# Side-chain changes in an antibody Fv against a bacterial nucleotidyltransferase domain protein

The target is a bacterial nucleotidyltransferase domain protein: MNNIIQQTQETICTYFYTRPVARVWLFGSVARGESEPGDIDLLLELDKGVSLFDFTRFKLELEAVLNKKVDLVSSNGVSPHIKPFIDQDKQLIYERETGR

The starting Fv, with its heavy (H:) and light (L:) chains each numbered sequentially: VH: QVQLQESGPGLVKPSQTLSLTCSFSGFSISDNAHAWGWIRQPSGKGLEWLAHIYGNGQKEYNPSLKSRLTISKDTSKNQVSLKITSVTAADTAVYFCAHLYIFDDPWAYWGQGTLVTVSS VL: DIQMTQSTSSLSASVGDRVTITCRASQSIGNALNWYQQKPGKAVKLLIYYASNLQSGVPSRFSGSGSGTDYTLTISSLQQEDFATYFCQQTFSYPTTFGQGTKLEIK

Predicted structure:
Amino acid sequence: MNNIIQQTQETICTYFYTRPVARVWLFGSVARGESEPGDIDLLLELDKGVSLFDFTRFKLELEAVLNKKVDLVSSNGVSPHIKPFIDQDKQLIYERETGR
Amino acid sequence: QVQLQESGPGLVKPSQTLSLTCSFSGFSISDNAHAWGWIRQPSGKGLEWLAHIYGNGQKEYNPSLKSRLTISKDTSKNQVSLKITSVTAADTAVYFCAHLYIFDDPWAYWGQGTLVTVSS
Amino acid sequence: DIQMTQSTSSLSASVGDRVTITCRASQSIGNALNWYQQKPGKAVKLLIYYASNLQSGVPSRFSGSGSGTDYTLTISSLQQEDFATYFCQQTFSYPTTFGQGTKLEIK
């Protein structure tokens, strides 16, 4: 994993440690290692009860700390048309520790 | 190390615009991992979050008040400002500014508060 | 909006007492709960974040616990400087909301 991807993963892990998110995957061009100033695409497995306002807050705060556009997709809301592309590329970057 | 100080008008007449300023030290307003916000406490009541602004300029407002609120920052002065339009007696409160470090998820630093009274 | 309820508005206690202050959310908030101390004329002080983490510089006699909708702040041995008003806050969803406070008074 190159230094930029490692730094991004560490920031995402630190961010979600205190939030109601069980797993986070990176997908898209950044997950494929493409060198471009592109969006960061994340797939989130959310805890029960997470609202649309929570989802918006995660996006805004991550964009603030990463200084990049962040696109979030809920694992339960993946369109059948895009799911194969996500599944092909996705890389698990955060998983909540057991017992939390 | 982070210090915040509110400044406000003390007294505002109904229907006018209330303007508040928070001056701070210990961090640059342009640091992206920080947010600054406003919370108020009417006399004898609980705290109500109003708005906050991130280091990158993104903003969030309390939906119940959004149409009357404007939050902004002035990086050259290390200041965050809040305006509330069309004030009424219900806007009488102590107004606090506070700081959020995004990774900590709490409002770790608060000012001492400034009282604003809305009265004819 | 998520309502935060502190069922006790005022609590009397003596120095040395063990004190618990409770906070209930109108829905599960995933431990996204903070505790604050407020004294008149002083800046509000963060005590506990994410339900149970002690903020740096806060005495170890303060602790937080709970999950789901029910949360507690505990002061294991009350000190003179602990007489204040205590608020909980949820940060699970917008708008972030606070309990109405519990005032801890000298008995």

Every structure and binding outcome described here is computed rather than measured.

## Variant 1: H:Asn56

The first change puts tryptophan in place of H:Asn56, in CDR-H2. The starting design, which is the running best, has no reliably predicted position on the target, so the asparagine has no assignable contacts.

Computed binding goes down. The variant cannot be placed reliably either, so no contact explains why the bulky indole fares worse than the small amide. The change is dropped.

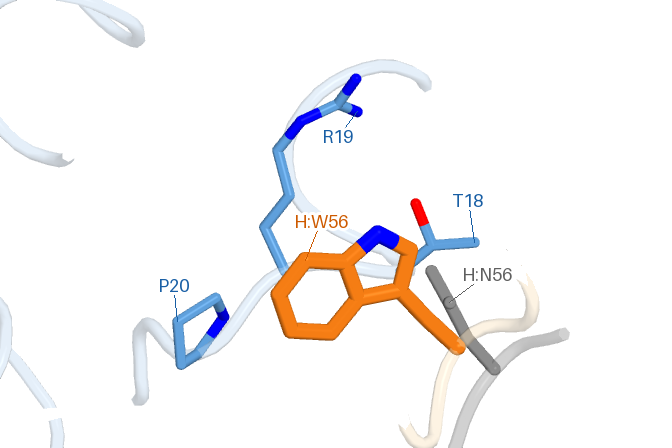
Tryptophan (orange) in place of H:Asn56 (gray), with target Thr18, Arg19 and Pro20 (blue) and the old binder laid onto the new pose. These views use one predicted model apiece and draw its polar contacts as dashes; the text goes by what most predictions agree on, which may be fewer bonds.

## Variant 2: L:Ser93

This variant has threonine in place of L:Ser93, a CDR-L3 residue with no known partner.

It is expected to be a weaker binder, and serine stays. Threonine keeps the hydroxyl and adds a methyl group, but the pose is too uncertain to show whether that methyl crowds anything.

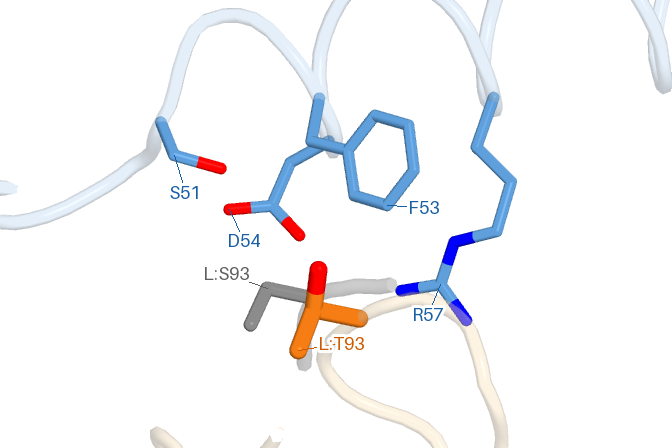
Threonine in place of L:Ser93, with target Ser51, Phe53, Asp54 and Arg57.

## Variant 3: H:Asn56 and H:Leu100

Histidine goes in place of H:Asn56, and threonine in place of H:Leu100 in CDR-H3. Neither old residue has defined contacts.

The pair is predicted to diminish binding and is discarded. Without a trustworthy pose or separate tests, the loss cannot be assigned to the added ring or the missing leucine.

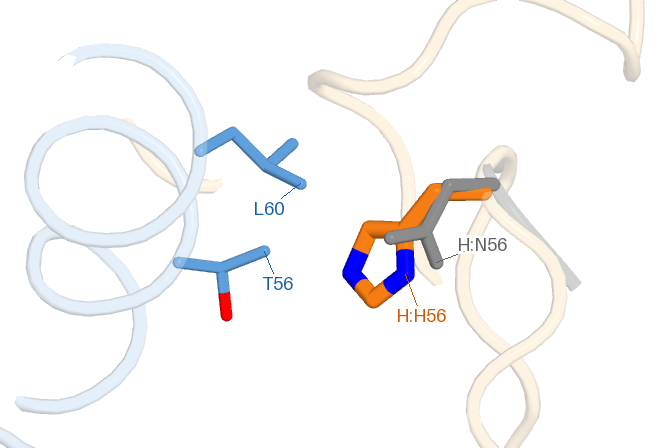
Histidine in place of H:Asn56, with target Thr56 and Leu60 and the old binder overlaid.

## Variant 4: H:Tyr54 and H:Asn56

CDR-H2 receives phenylalanine in place of H:Tyr54 and aspartate in place of H:Asn56, both residues whose partners are unresolved.

Together the changes are expected to hurt, and neither is kept. One removes a hydroxyl and the other adds a negative charge, but the uncertain model cannot say which matters.

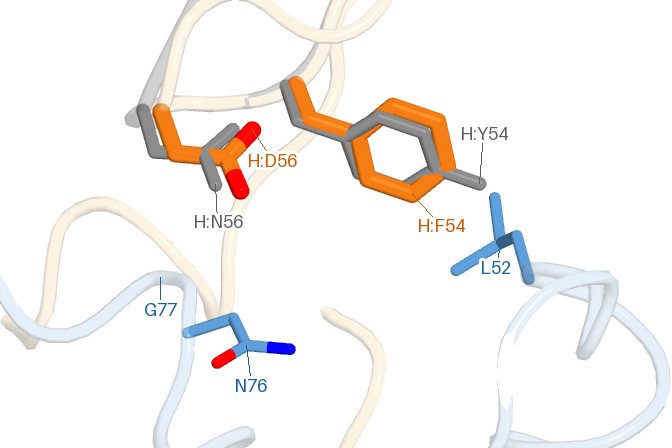
Phenylalanine in place of H:Tyr54 and aspartate in place of H:Asn56, with target Leu52, Asn76 and Gly77 and the old binder overlaid.

## Variant 5: L:Ser93

Here histidine stands in place of L:Ser93, whose contacts remain unknown.

Computed binding is about the same, so the running best stands. The larger ring brings no evident cost, but the binder still has no dependable position.

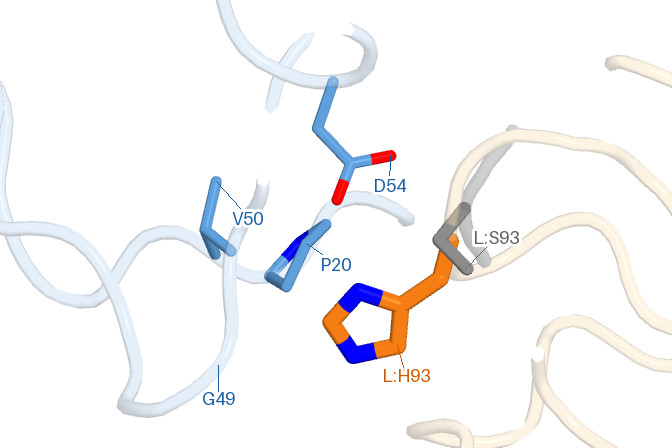
Histidine in place of L:Ser93, with target Pro20, Gly49, Val50 and Asp54 and the old binder overlaid.

## Variant 6: H:Ile102 and H:Phe103

CDR-H3 takes methionine in place of H:Ile102 and threonine in place of H:Phe103. What these hydrophobic residues touch is undetermined.

Computed binding goes down, and both originals stay. The pose remains unclear, though a more flexible chain and a lost aromatic ring could each make the loop a poorer packing surface.

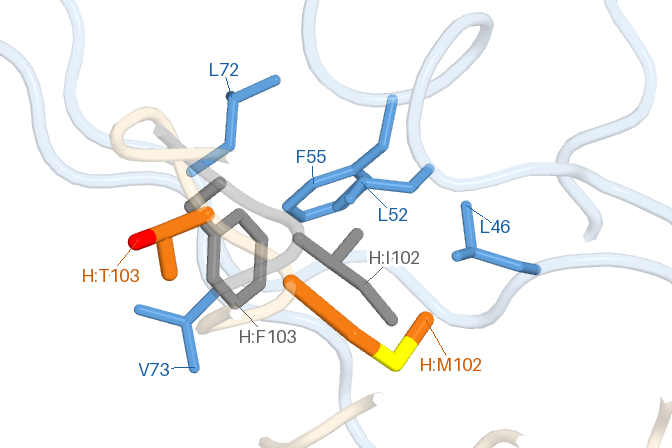
Methionine in place of H:Ile102 and threonine in place of H:Phe103, with target Leu46, Leu52, Phe55, Leu72 and Val73 and the old binder overlaid.

## Variant 7: H:Leu100 and L:Phe92

This variant carries glutamine in place of H:Leu100 and threonine in place of L:Phe92 in CDR-L3. Neither old side chain has an established partner.

The result is expected to be a weaker binder and is set aside. Both changes trade hydrophobic surface for polar groups, a possible cause that no reliable contacts confirm.

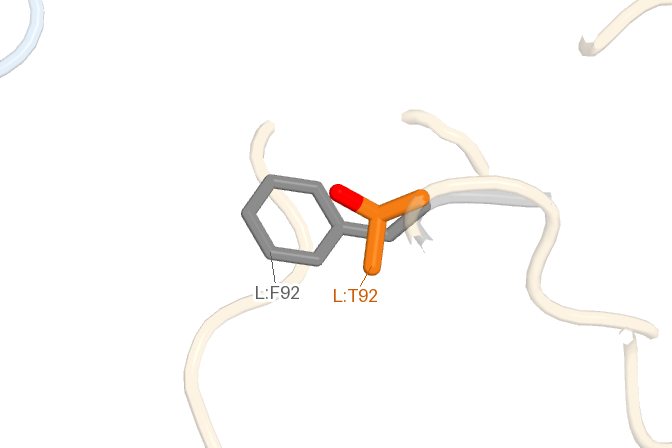
Threonine in place of L:Phe92, with the old binder overlaid and no target residue close enough to draw.

## Variant 8: H:Phe103

Valine goes in place of H:Phe103, whose contacts are still undefined.

The change is predicted to diminish binding and is dropped. No convincing pose emerges, but this single change suggests that a small hydrophobic group cannot stand in for the ring.

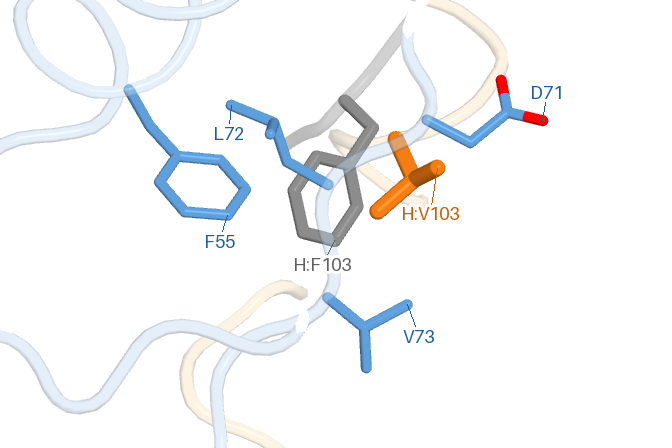
Valine in place of H:Phe103, with target Phe55, Asp71, Leu72 and Val73 and the old binder overlaid.

## Variant 9: H:Ile102

Next comes valine in place of H:Ile102, likewise without assigned contacts.

This is expected to hurt, so isoleucine remains. Valine is also branched but has one carbon fewer, so reach may matter, although the model is too uncertain to show it.

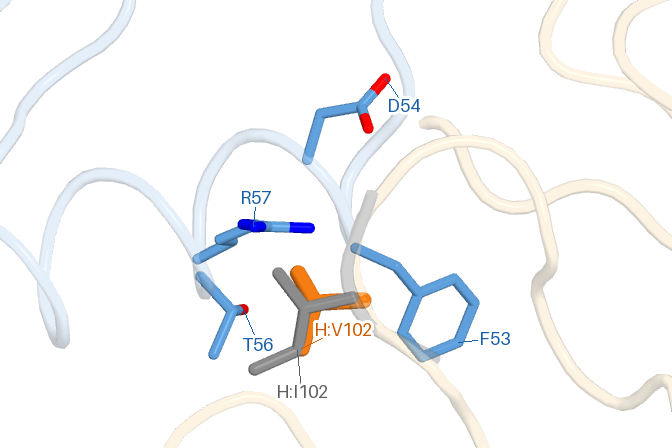
Valine in place of H:Ile102, with target Phe53, Asp54, Thr56 and Arg57 and the old binder overlaid.

## Variant 10: H:Tyr54

Lysine goes in place of H:Tyr54, whose neighbors on the target are unknown.

Computed binding goes down, and tyrosine stays. There is again no firm pose to explain it. Along with variant 4, the result is consistent with a preference for a ring bearing a hydroxyl.

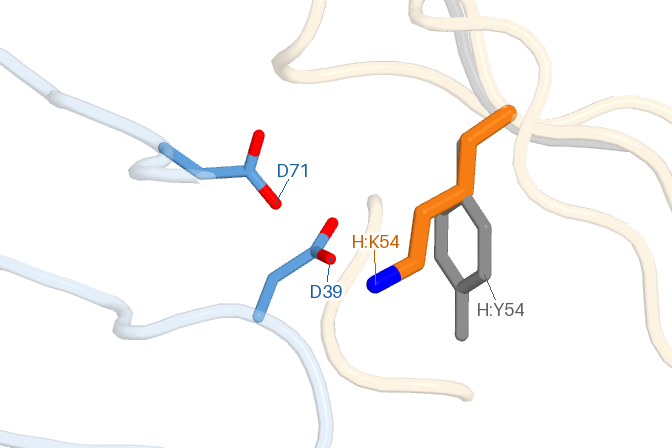
Lysine in place of H:Tyr54, with target Asp39 and Asp71 and the old binder overlaid.

## Variant 11: H:Glu60 and L:Ser93

This variant has tyrosine in place of H:Glu60 in CDR-H2 and alanine in place of L:Ser93. Neither old residue has defined contacts.

The combination is predicted to diminish binding and is not kept. Its placement is unreliable, and either the added ring or the lost serine hydroxyl could be responsible.

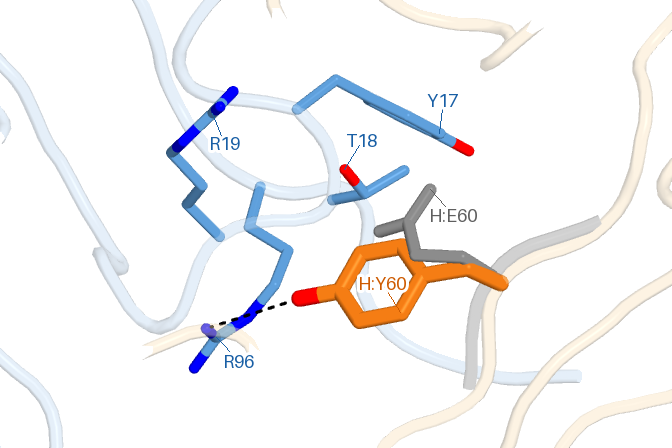
Tyrosine in place of H:Glu60, with target Tyr17, Thr18, Arg19 and Arg96 and the old binder overlaid.

## Variant 12: H:Glu60

Leucine goes in place of H:Glu60, which has no assignable partner.

Computed binding goes up sharply, and this variant becomes the running best. The complex is now predicted with confidence, with H:Leu60 resting against Phe53 and Arg57 on a target helix.

Leucine probably suits the nonpolar surface formed by the phenyl ring and the arginine's hydrocarbon stem. A nearby arginine, then, need not call for an acidic partner. Tyrosine also removes the charge in variant 11, so shape may count too, although the second change there clouds the comparison.

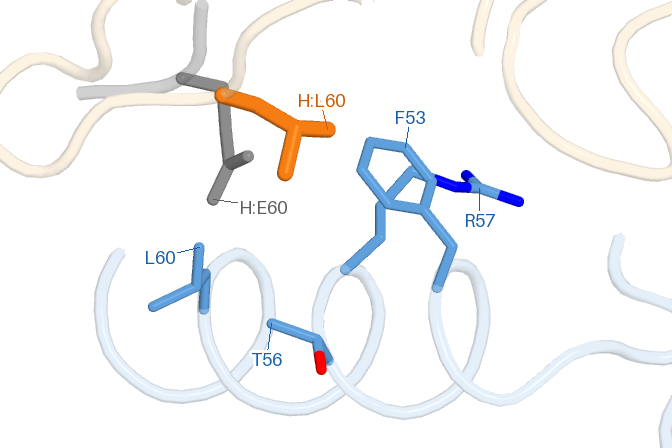
Leucine in place of H:Glu60, with target Phe53, Thr56, Arg57 and Leu60.

## Variant 13: H:Asn32

CDR-H1 takes leucine in place of H:Asn32, which only grazes target Ala64, Val65 and Asn67.

Predicted binding holds roughly level, and asparagine is retained. The leucine lies against target Asn67, and H:Tyr54 gains contact with target Ala64. Covering a polar amide with a hydrophobic group probably earns little.

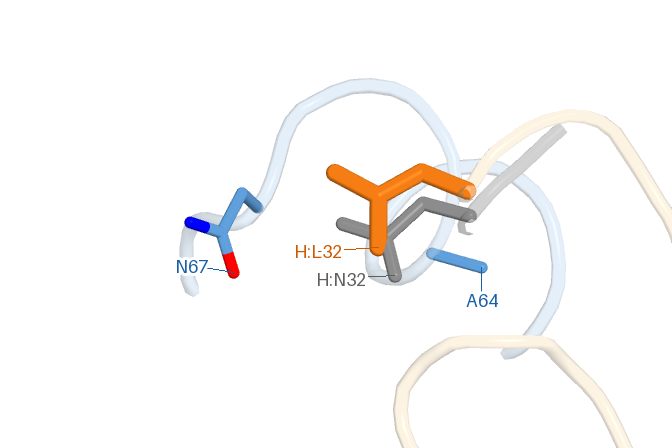
Leucine in place of H:Asn32, with target Ala64 and Asn67.

## Variant 14: H:Phe103 and L:Gln27

Histidine goes in place of H:Phe103, and serine in place of L:Gln27 in CDR-L1. The phenylalanine nestles among target Thr11, Thr14, Tyr15 and Val65, and its backbone hydrogen-bonds to target Thr18 and Arg19. The glutamine merely brushes target Gly49.

The pair is expected to hurt and is discarded. Histidine keeps target Thr14, Val65 and the bond to Arg19, but loses Thr11, Tyr15 and the bond to Thr18. The serine makes no lasting contact, while H:Asn32 settles against target Ala64. A smaller, more polar ring plausibly fills the site less well, though the light-chain change may contribute.

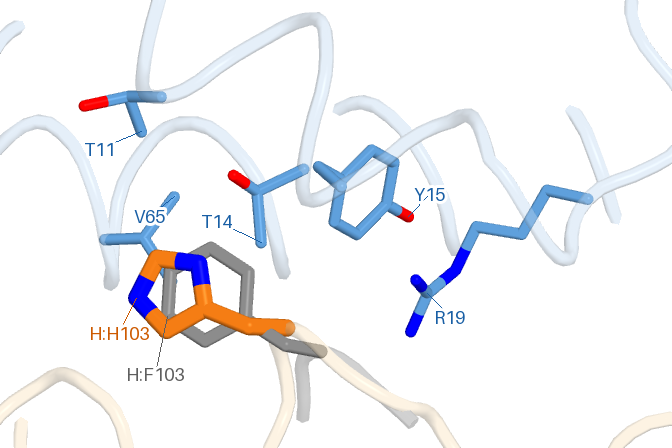
Histidine in place of H:Phe103, with target Thr11, Thr14, Tyr15, Arg19 and Val65.

## Variant 15: H:Lys59 and H:Pro106

This variant has threonine in place of H:Lys59 in CDR-H2 and alanine in place of H:Pro106 in CDR-H3. The lysine just reaches target Leu60, and the proline has no consistent target contact.

The changes are predicted to boost binding, and both enter the running best. Neither new residue touches more than its predecessor, so the effect appears indirect. H:Tyr54 now meets target Ala64, H:Asp105 packs against target Arg19, and L:Tyr50 hydrogen-bonds to the backbone of target Tyr17. The backbone bond from H:Phe103 to target Arg19 is lost.

Removing proline may let CDR-H3 settle differently, and threonine may steady CDR-H2, but neither change can be credited alone.

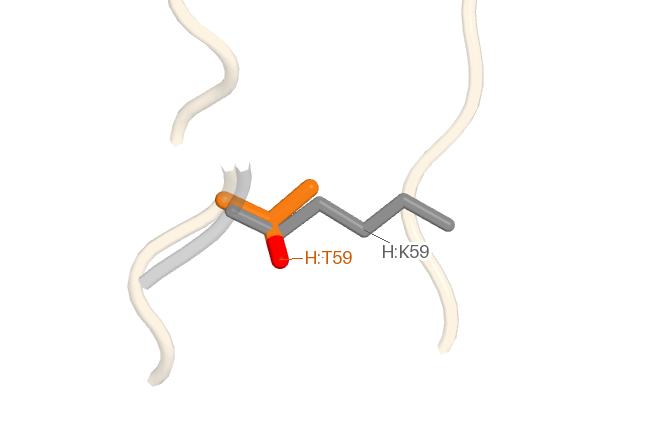
Threonine in place of H:Lys59, with no target residue close enough to draw.

## Variant 16: H:Gln58

Proline goes in place of H:Gln58, a CDR-H2 residue that lies against target Leu60 and hydrogen-bonds to target Glu63.

Computed binding is essentially unchanged, so glutamine stays. Proline keeps the packing but gives up the hydrogen bond. H:Leu60 gains contact with target Leu60, while H:Tyr54 loses target Ala64. These gains and losses may roughly cancel.

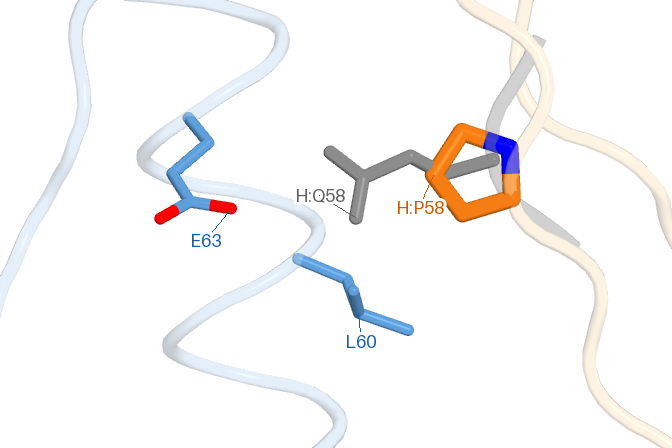
Proline in place of H:Gln58, with target Leu60 and Glu63.

## What the predictions favor

Variant 15 is the best design overall and is expected to be a far stronger binder than the start. It carries leucine in place of H:Glu60, threonine in place of H:Lys59 and alanine in place of H:Pro106.

Its sequence is: VH: QVQLQESGPGLVKPSQTLSLTCSFSGFSISDNAHAWGWIRQPSGKGLEWLAHIYGNGQTLYNPSLKSRLTISKDTSKNQVSLKITSVTAADTAVYFCAHLYIFDDAWAYWGQGTLVTVSS VL: DIQMTQSTSSLSASVGDRVTITCRASQSIGNALNWYQQKPGKAVKLLIYYASNLQSGVPSRFSGSGSGTDYTLTISSLQQEDFATYFCQQTFSYPTTFGQGTKLEIK

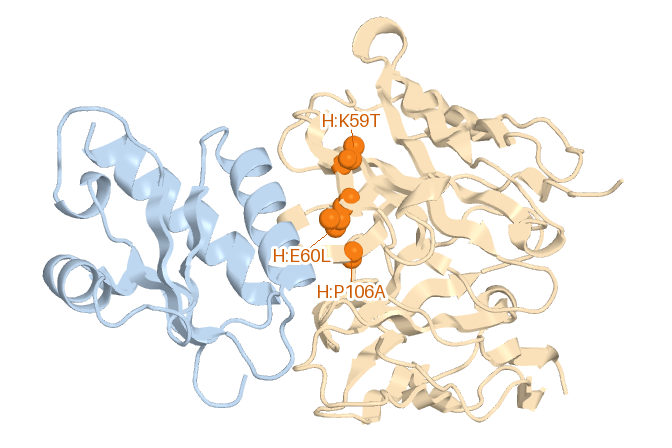
The final complex, with the target pale blue, the binder pale orange and side chains that differ from the start as orange spheres.

The clearest preference is for leucine at H:60, against target Phe53 and Arg57. L:Tyr94 shares that patch, and L:Ser93 hydrogen-bonds to neighboring target Asp54. Farther along the helix, H:Tyr54 covers target Leu60, Glu61 and Ala64 and hydrogen-bonds to Glu61, a dual role that suits tyrosine.

In CDR-H3, the predictions favor large hydrophobic side chains, with H:Ile102 and H:Phe103 both meeting target Tyr15 and Val65. H:Asp105 forms salt bridges with target Arg19 and Arg57 despite the nearby like charge of target Glu61, although no variant tests it. H:Thr59 and H:Ala106 are favored as a pair, apparently in support of their neighbors.

The predictions argue against glutamate at H:60, valine at H:102 or H:103, lysine at H:54, tryptophan at H:56 and threonine at L:93. Overall, they favor well-fitted aliphatic and aromatic side chains on the target's helices, with polar partners for the charged residues alongside.